# Fitting a nanobody to a phage tail terminator protein

A glutamate stands out on a strand of the target, a phage tail terminator family protein from Clostridiaceae. It shares the site with one face of a helix and a glutamine-rich loop. The binder is a 116-residue nanobody. All structures and binding effects here are computed, not measured.

Target sequence: MVNKIISGISNALYNEFGEGYEIYTQQIEQGLQQPCFLIASLSPSYSLFRDKRYRFQDTIAVQYFPLQVGDYIELNQILYRLFSCLEYITVDGDLIRGANMQGEQTDNILTFKIDFDLFLYDFTKETGMEELEQKTNIME

Starting nanobody: EVQLVESGGGLVQAGGSLRLSCAASGSISDALKTGWYRQAPGKQRVVVASITKSDRTRYSNSVKGRFTISRDNAKNTVYLQMNSLKPEDTAVYYCWLKYNPIDRYWGQGTQVTVSS

Co-folded model of the target and the binder:
Amino acid sequence: MVNKIISGISNALYNEFGEGYEIYTQQIEQGLQQPCFLIASLSPSYSLFRDKRYRFQDTIAVQYFPLQVGDYIELNQILYRLFSCLEYITVDGDLIRGANMQGEQTDNILTFKIDFDLFLYDFTKETGMEELEQKTNIME
Amino acid sequence: EVQLVESGGGLVQAGGSLRLSCAASGSISDALKTGWYRQAPGKQRVVVASITKSDRTRYSNSVKGRFTISRDNAKNTVYLQMNSLKPEDTAVYYCWLKYNPIDRYWGQGTQVTVSS
């Protein structure tokens, strides 16, 4: 699930910001090309809810590394766009909603955080895989 | 699952030229971005050049003006034309591509050696 959420976030970032911004997950390669985003899962948790249903919770951080240091106006503009494009992401064709979106500027880096709290059904026991199909909490 | 095979490396004198090729088992035209990294002896892998699906190119400062990245969608191949080669260009050159924003596929690399 973590990797699927990270992929969904990366797709939303690409759709919003386009080819001019690199997207990384952890330090996969040396020498980040700026401007860029770094996506990290901070606190994944996974618990049985009932029967084959599981509760998955995680806080995802998205760090923005600007090309030009010291431009707080740019960082505020980026944060506004992150609020807009990351509230809903697509995972396995399903729209899922994040909560508790927060932004922080530290050392000229913008850190965005968002929480996901999902209920999943375990189909993987019959296939021998640990992949779960999710049910989305869509807020209307 | 995608395989990348680099070719065209070798030994060349300073001031010479080489053309690297990267053949992919997956579609190059469907890739979001593809490019080249290099790794000199005892150093970390660094960016050389990249090209996007919309044909936007980027180069590291050390190769700008000397190297040209291109792709041929009909041949499903990515190229790196390297001109005015210098001894500091000596490295293993790796092709890469990605079909989504975060996952990269890598080749095994081809050696380029530039003698003075």

Numbering runs sequentially along each chain and follows no antibody scheme. Each trial modifies the best design so far, which I call the template.

## Trial 1: T52Y

Binder T52, in CDR2, rests against target E19 and hydrogen bonds to it. With T52Y included, the nanobody is predicted to outbind the template.

The tyrosine still lies against E19 but hydrogen bonds to target E22, the strand glutamate, so its longer reach probably helps. E22 also trades its salt bridges with binder K98 and R104 for one with R58. Y52 is carried forward.

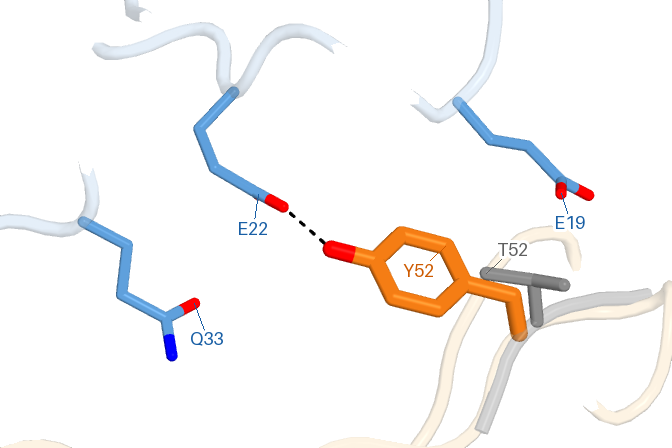
T52Y near target E19, E22 and Q33, with the old side chain gray, the new one orange and target residues blue. Throughout, dashed lines are the polar contacts of just the one model drawn; the text goes by what most predictions agree on, which may be fewer bonds.

## Trial 2: L32F, R58Q and I102N

In CDR1, L32 contacts target Y14. In CDR2, R58 pairs with target E22, leans on Q33 and bonds to the Q34 backbone. In CDR3, I102 sits against target S7 and T25. What these replacements do to predicted binding is reduce it sharply.

No reliable pose emerges, and the blame cannot be divided among the three. The template stands.

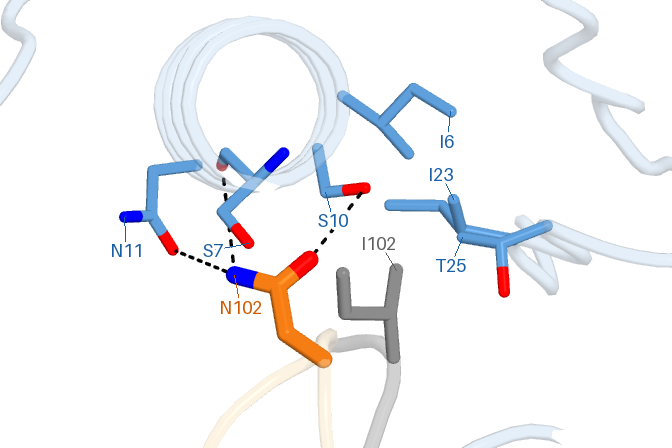
I102N beside target I6, S7, S10, N11, I23 and T25.

## Trial 3: N100E

N100, in CDR3, has no lasting contact with the target. The N100E replacement is about neutral for predicted affinity.

The glutamate only grazes target S7 and N11, presumably too lightly to matter, and is not kept.

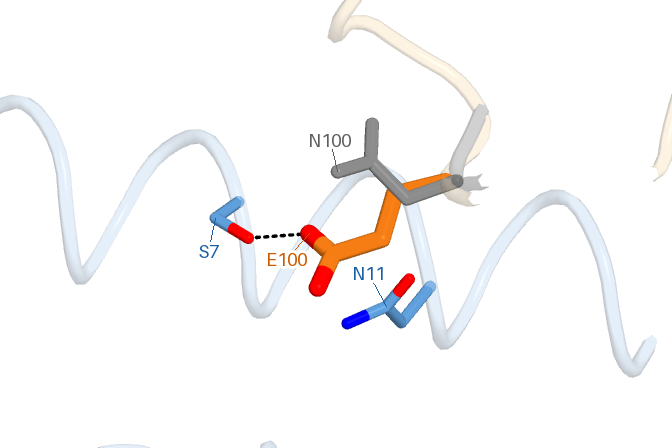
N100E with target S7 and N11.

## Trial 4: R104G

In this template, CDR3 residue R104 has no steady partner on the target. The affinity prediction for R104G is an improvement over the template.

Glycine finds no partner either, so the contacts do not explain the gain. G104 joins the template.

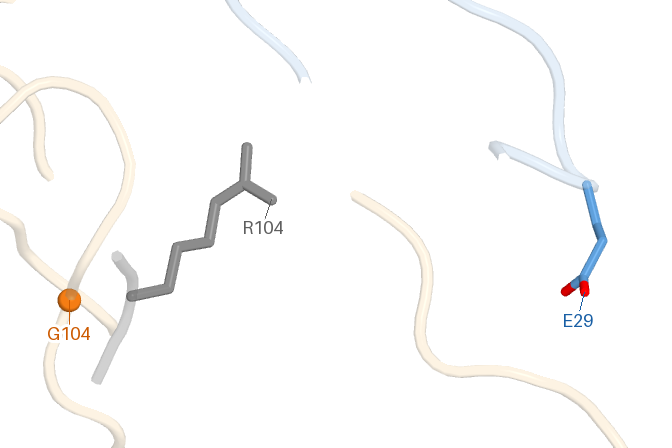
R104G with target E29.

## Trial 5: P101V

P101, in CDR3, lies on the target helix at S10, N11 and Y14. The computed affinity with P101V trails the template's by a wide margin.

Valine touches target S10, Y14 and I23, while binder L32 loses its hold on Y14. Proline's rigid ring may shape the loop so that both binder residues can meet the helix. Proline stays.

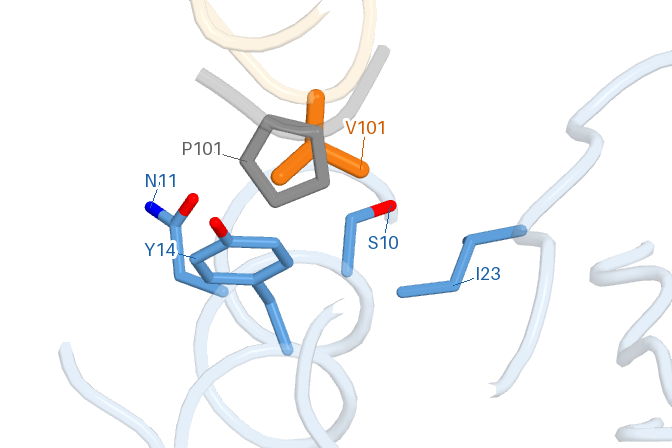
P101V among target S10, N11, Y14 and I23.

## Trial 6: Y52S

Binder Y52 covers target E19 and hydrogen bonds to E22. Y52S is unfavorable for modelled binding.

Serine touches and bonds to E19 but makes no bond to E22, and binder R56 releases the E19 backbone. Serine seems too short to span both glutamates, and Y52 is retained.

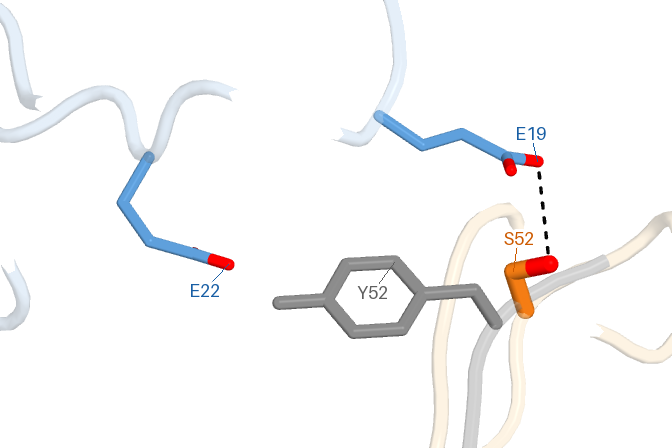
Y52S with target E19 and E22.

## Trial 7: Y52R, R58H and I102G

Binder Y52 engages target E19 and E22, binder R58 holds target E22, Q33 and Q34, and binder I102 nestles among target I6, S7, S10 and T25. With all three replacements, the nanobody is expected to fall far short of the template.

The complex cannot be placed with confidence. Disturbing CDR2 and CDR3 together may remove too much support, though no single cause is isolated. None is kept.

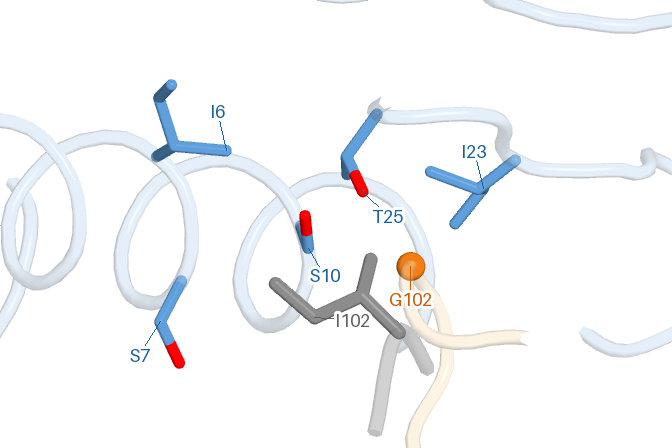
I102G with target I6, S7, S10, I23 and T25.

## Trial 8: Y52F, S54L and I102A

Binder Y52 and I102 start with those same contacts, while S54, in CDR2, hydrogen bonds to target E19 through both backbone and side chain. The effect of this variant on predicted binding is a large reduction.

Again there is no trustworthy pose. Losing two hydroxyls and trimming a hydrophobic side chain could each contribute. The template is unchanged.

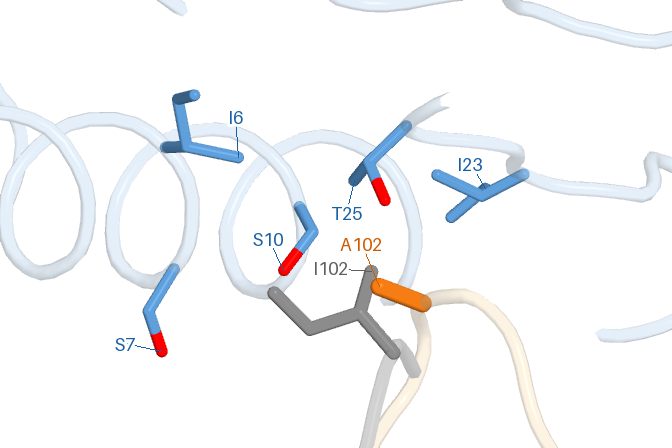
I102A with target I6, S7, S10, I23 and T25.

## Trial 9: Y52F

This removes only the hydroxyl of binder Y52, the residue spanning target E19 and E22. The replacement lowers predicted affinity.

Phenylalanine keeps the packing against E19 but cannot hydrogen bond to E22, which suggests that the hydroxyl contributes in its own right. Tyrosine stays.

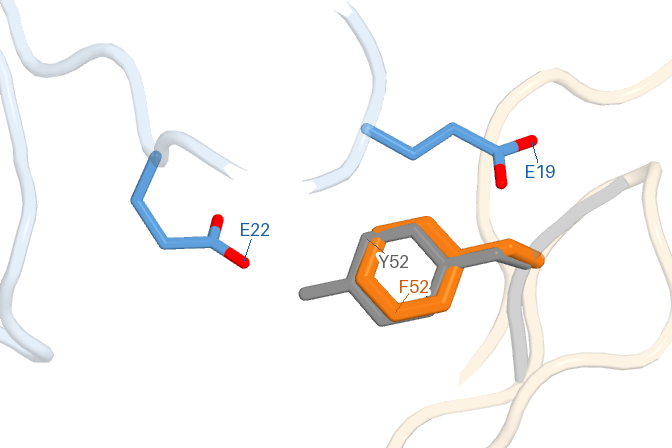
Y52F with target E19 and E22.

## Trial 10: K33E, R56K and G104R

K33, in CDR1, forms a salt bridge with target E22. R56, in CDR2, bonds to the backbone of target E19, and binder G104 has no steady contact. The affinity prediction for the trio is a gain over the template.

Binder E33 hydrogen bonds to target Q33, as does binder S50, although E33 sits near the like charge of E22. Binder K56 only brushes E19. The restored R104 pairs with target E22, bonds to the I23 backbone and lies against Y24. Binder K98 regains E22, while Y52 and R58 let go of it.

Plausibly, K98 and R104 offset the neighboring acids. Arginine fared worse than glycine at 104 earlier, so its value may depend on context, but no one replacement can take the credit. All three are carried forward.

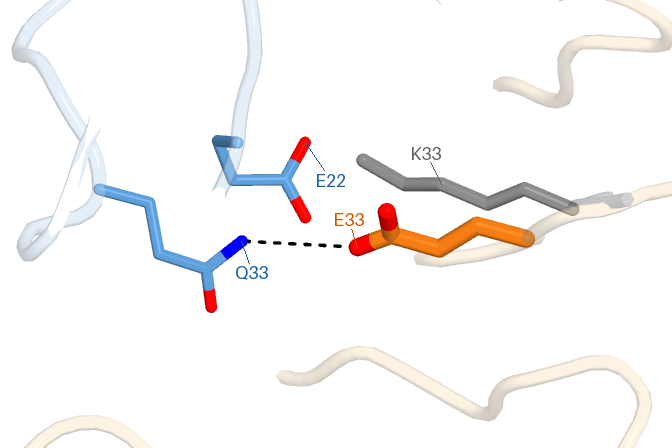
K33E with target E22 and Q33.

## Trial 11: Y52D

Binder Y52 now rests on target E19 and bonds to its backbone. The modelled affinity with Y52D falls far below the template's.

Aspartate makes no stable contact and the pose shifts. Binder E33 moves against target Y14 and E19, and binder V47 and S50 lose target Q33. Losing the ring and adding charge near an acidic patch probably both hurt. The replacement is dropped.

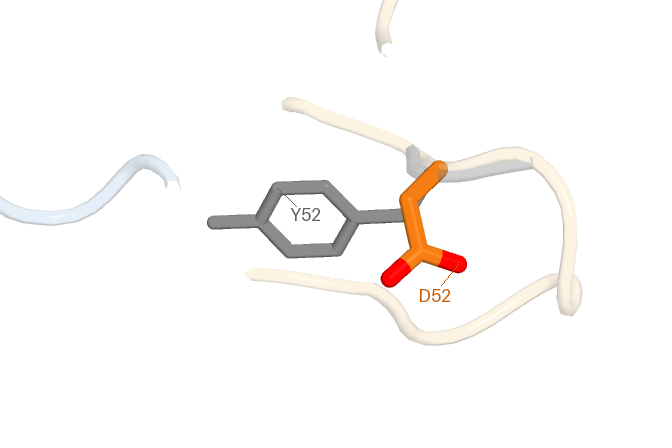
Y52D, with the old binder laid onto the new pose and no target residue close enough to draw.

## Trial 12: E33D

Binder E33 lies near target E22 and hydrogen bonds to target Q33. E33D is strongly unfavorable for predicted binding.

The shorter acid stays near E22 but loses Q33, apparently keeping the repulsion without the compensating bond. Binder S50 also loses Q33, and binder R104 leaves target I23 and Y24. E33 is retained.

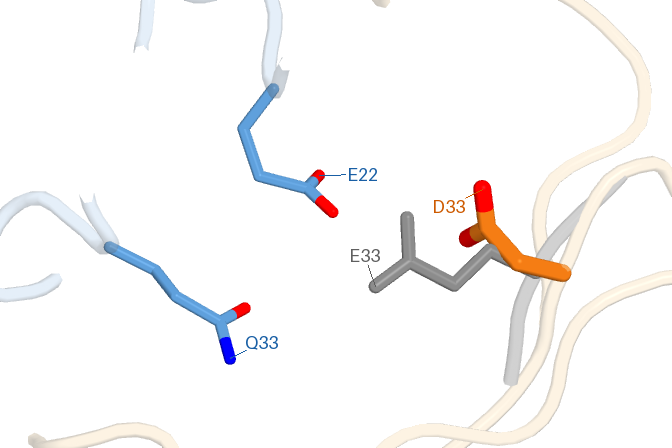
E33D with target E22 and Q33.

## Trial 13: K98Y

K98, in CDR3, forms a salt bridge with target E22. With K98Y in place, the binder is predicted to underperform the template badly.

Tyrosine hardly reaches E22. Binder Y52 and R58 take up that glutamate again, but binder S50, P101 and I102 lose target Q33, Y14 and S10, respectively. The lysine's charge likely steadies the wider arrangement, and K98 stays.

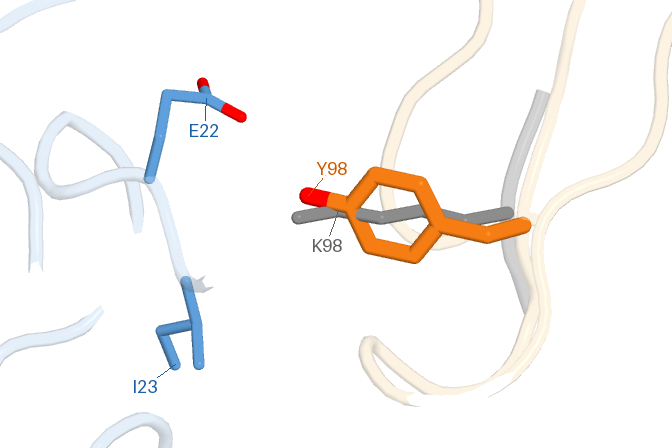
K98Y with target E22 and I23.

## Trial 14: L32V

Binder L32 leans on the ring of target Y14. What L32V does to computed binding is weaken it.

Valine merely skims target Y14 and E19, probably because it is a carbon shorter. New hydrogen bonds from binder Y37 and Y52 to target Y24 and E22 do not appear to compensate. Leucine is kept.

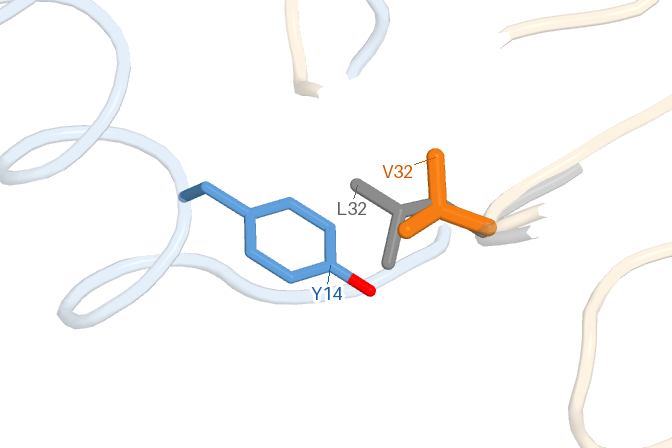
L32V with target Y14.

## Trial 15: S50D

S50, in CDR2, hydrogen bonds to target Q33. The S50D replacement leaves predicted affinity essentially unchanged.

Aspartate preserves that bond, and its closeness to target E22 seems to carry little net cost. The template keeps serine.

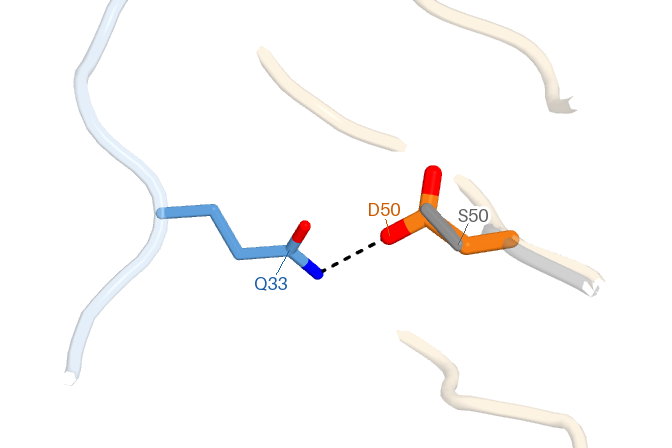
S50D with target Q33.

## Trial 16: S50Y

The same binder serine, bonded to target Q33, now becomes tyrosine. The affinity prediction is a decline from the template.

The ring presses against target E22 and Q33 without the hydrogen bond, and binder R58 loses the backbone of target Q34. Bulk seems a poor substitute for a short polar contact, and S50 remains.

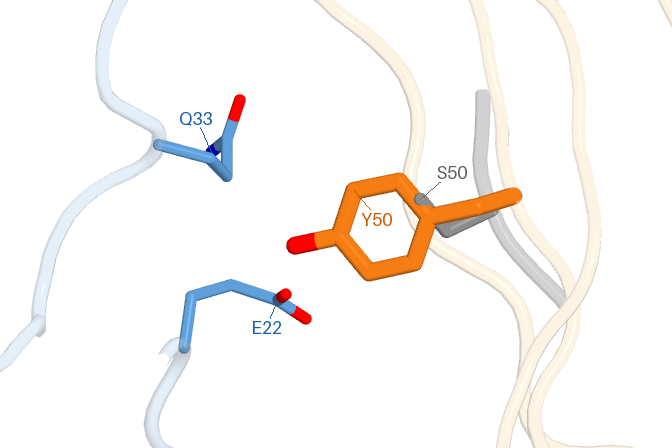
S50Y with target E22 and Q33.

## Trial 17: Y52S

Serine is tried again, now in a template where binder Y52 lies on target E19 and bonds to its backbone. The expected affinity with Y52S lags far behind the template's.

Serine still touches and bonds to E19, but binder R104 loses the backbone of target I23. The penalty is larger than before, perhaps because this arrangement depends more on the ring. Y52 stays.

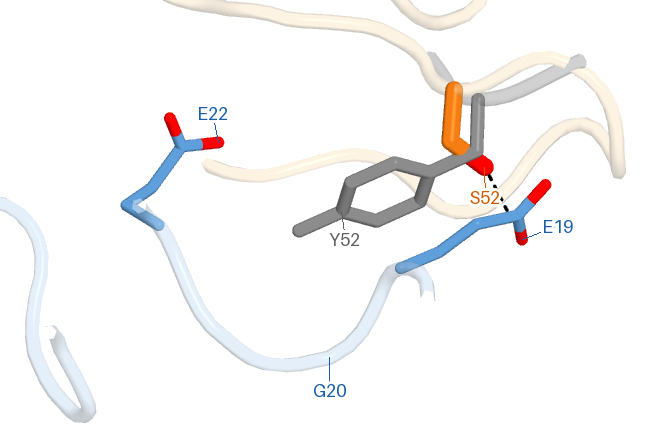
Y52S with target E19, G20 and E22.

## Trial 18: R104K

Binder R104 pairs with target E22, bonds to the I23 backbone and contacts Y24. R104K is roughly neutral for predicted binding.

Lysine only grazes target Y24 and Q30, while binder Y52 regains target E22 and binder P101 picks up target N11. Those gains may compensate, or the arginine's contacts may be worth less than they look. The template keeps R104.

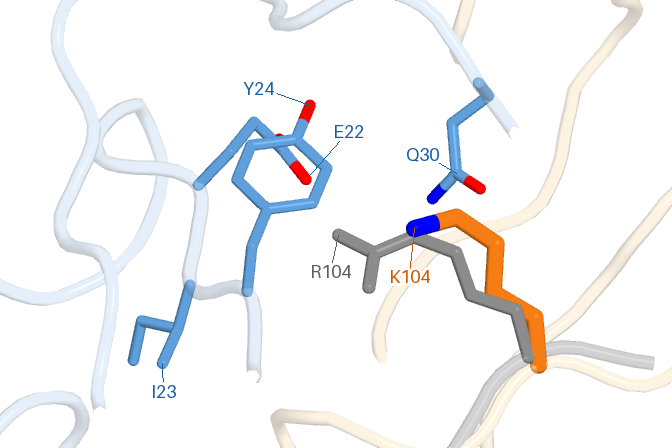
R104K with target E22, I23, Y24 and Q30.

## The resulting design

The best design is the one from trial 10, predicted to bind far better than the start and with a confidently modelled interface. It carries K33E, T52Y and R56K, with position 104 back at its original arginine.

Final nanobody: EVQLVESGGGLVQAGGSLRLSCAASGSISDALETGWYRQAPGKQRVVVASIYKSDKTRYSNSVKGRFTISRDNAKNTVYLQMNSLKPEDTAVYYCWLKYNPIDRYWGQGTQVTVSS

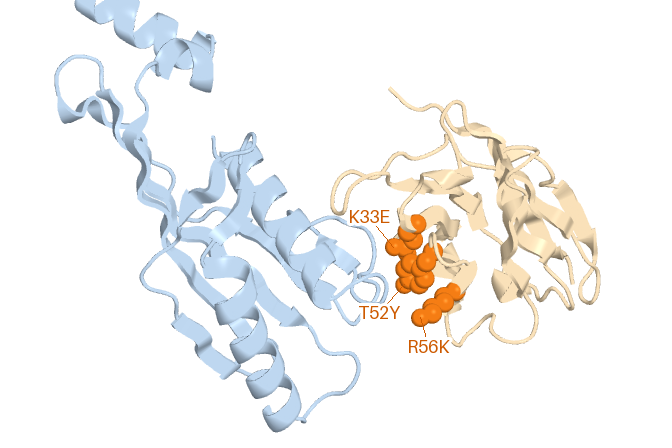
The whole final complex, with the target pale blue, the binder pale orange and side chains that differ from the start as orange spheres.

## What this target wants

At target E19, the predictions favor tyrosine at binder position 52, apparently for both ring and hydroxyl, with S54 hydrogen bonding alongside. At target E22, they favor a positive partner at binder position 98. Position 104 is more forgiving, with lysine about equal to arginine.

Along the target helix, they favor nonpolar side chains of particular shapes: leucine at binder position 32 and proline at 101, both against target Y14. Binder I102 packs nearby and looks worth preserving, though it was only ever replaced along with other residues.

At target Q33, they favor glutamate over aspartate at binder position 33, and a small hydrogen-bonding residue, serine or aspartate, at 50. Binder R58 and framework residues Y37, Q44, R45, V47 and W106 also meet the target loop from E29 to Q34, but their individual contributions are untested.

The predictions argue against shortening binder residues 32, 33 or 52, putting tyrosine at 50 or 98, and exchanging P101 for valine. Charge alone is a poor guide on this acidic surface: the binder acids that are tolerated near target E22 also hydrogen bond to target Q33.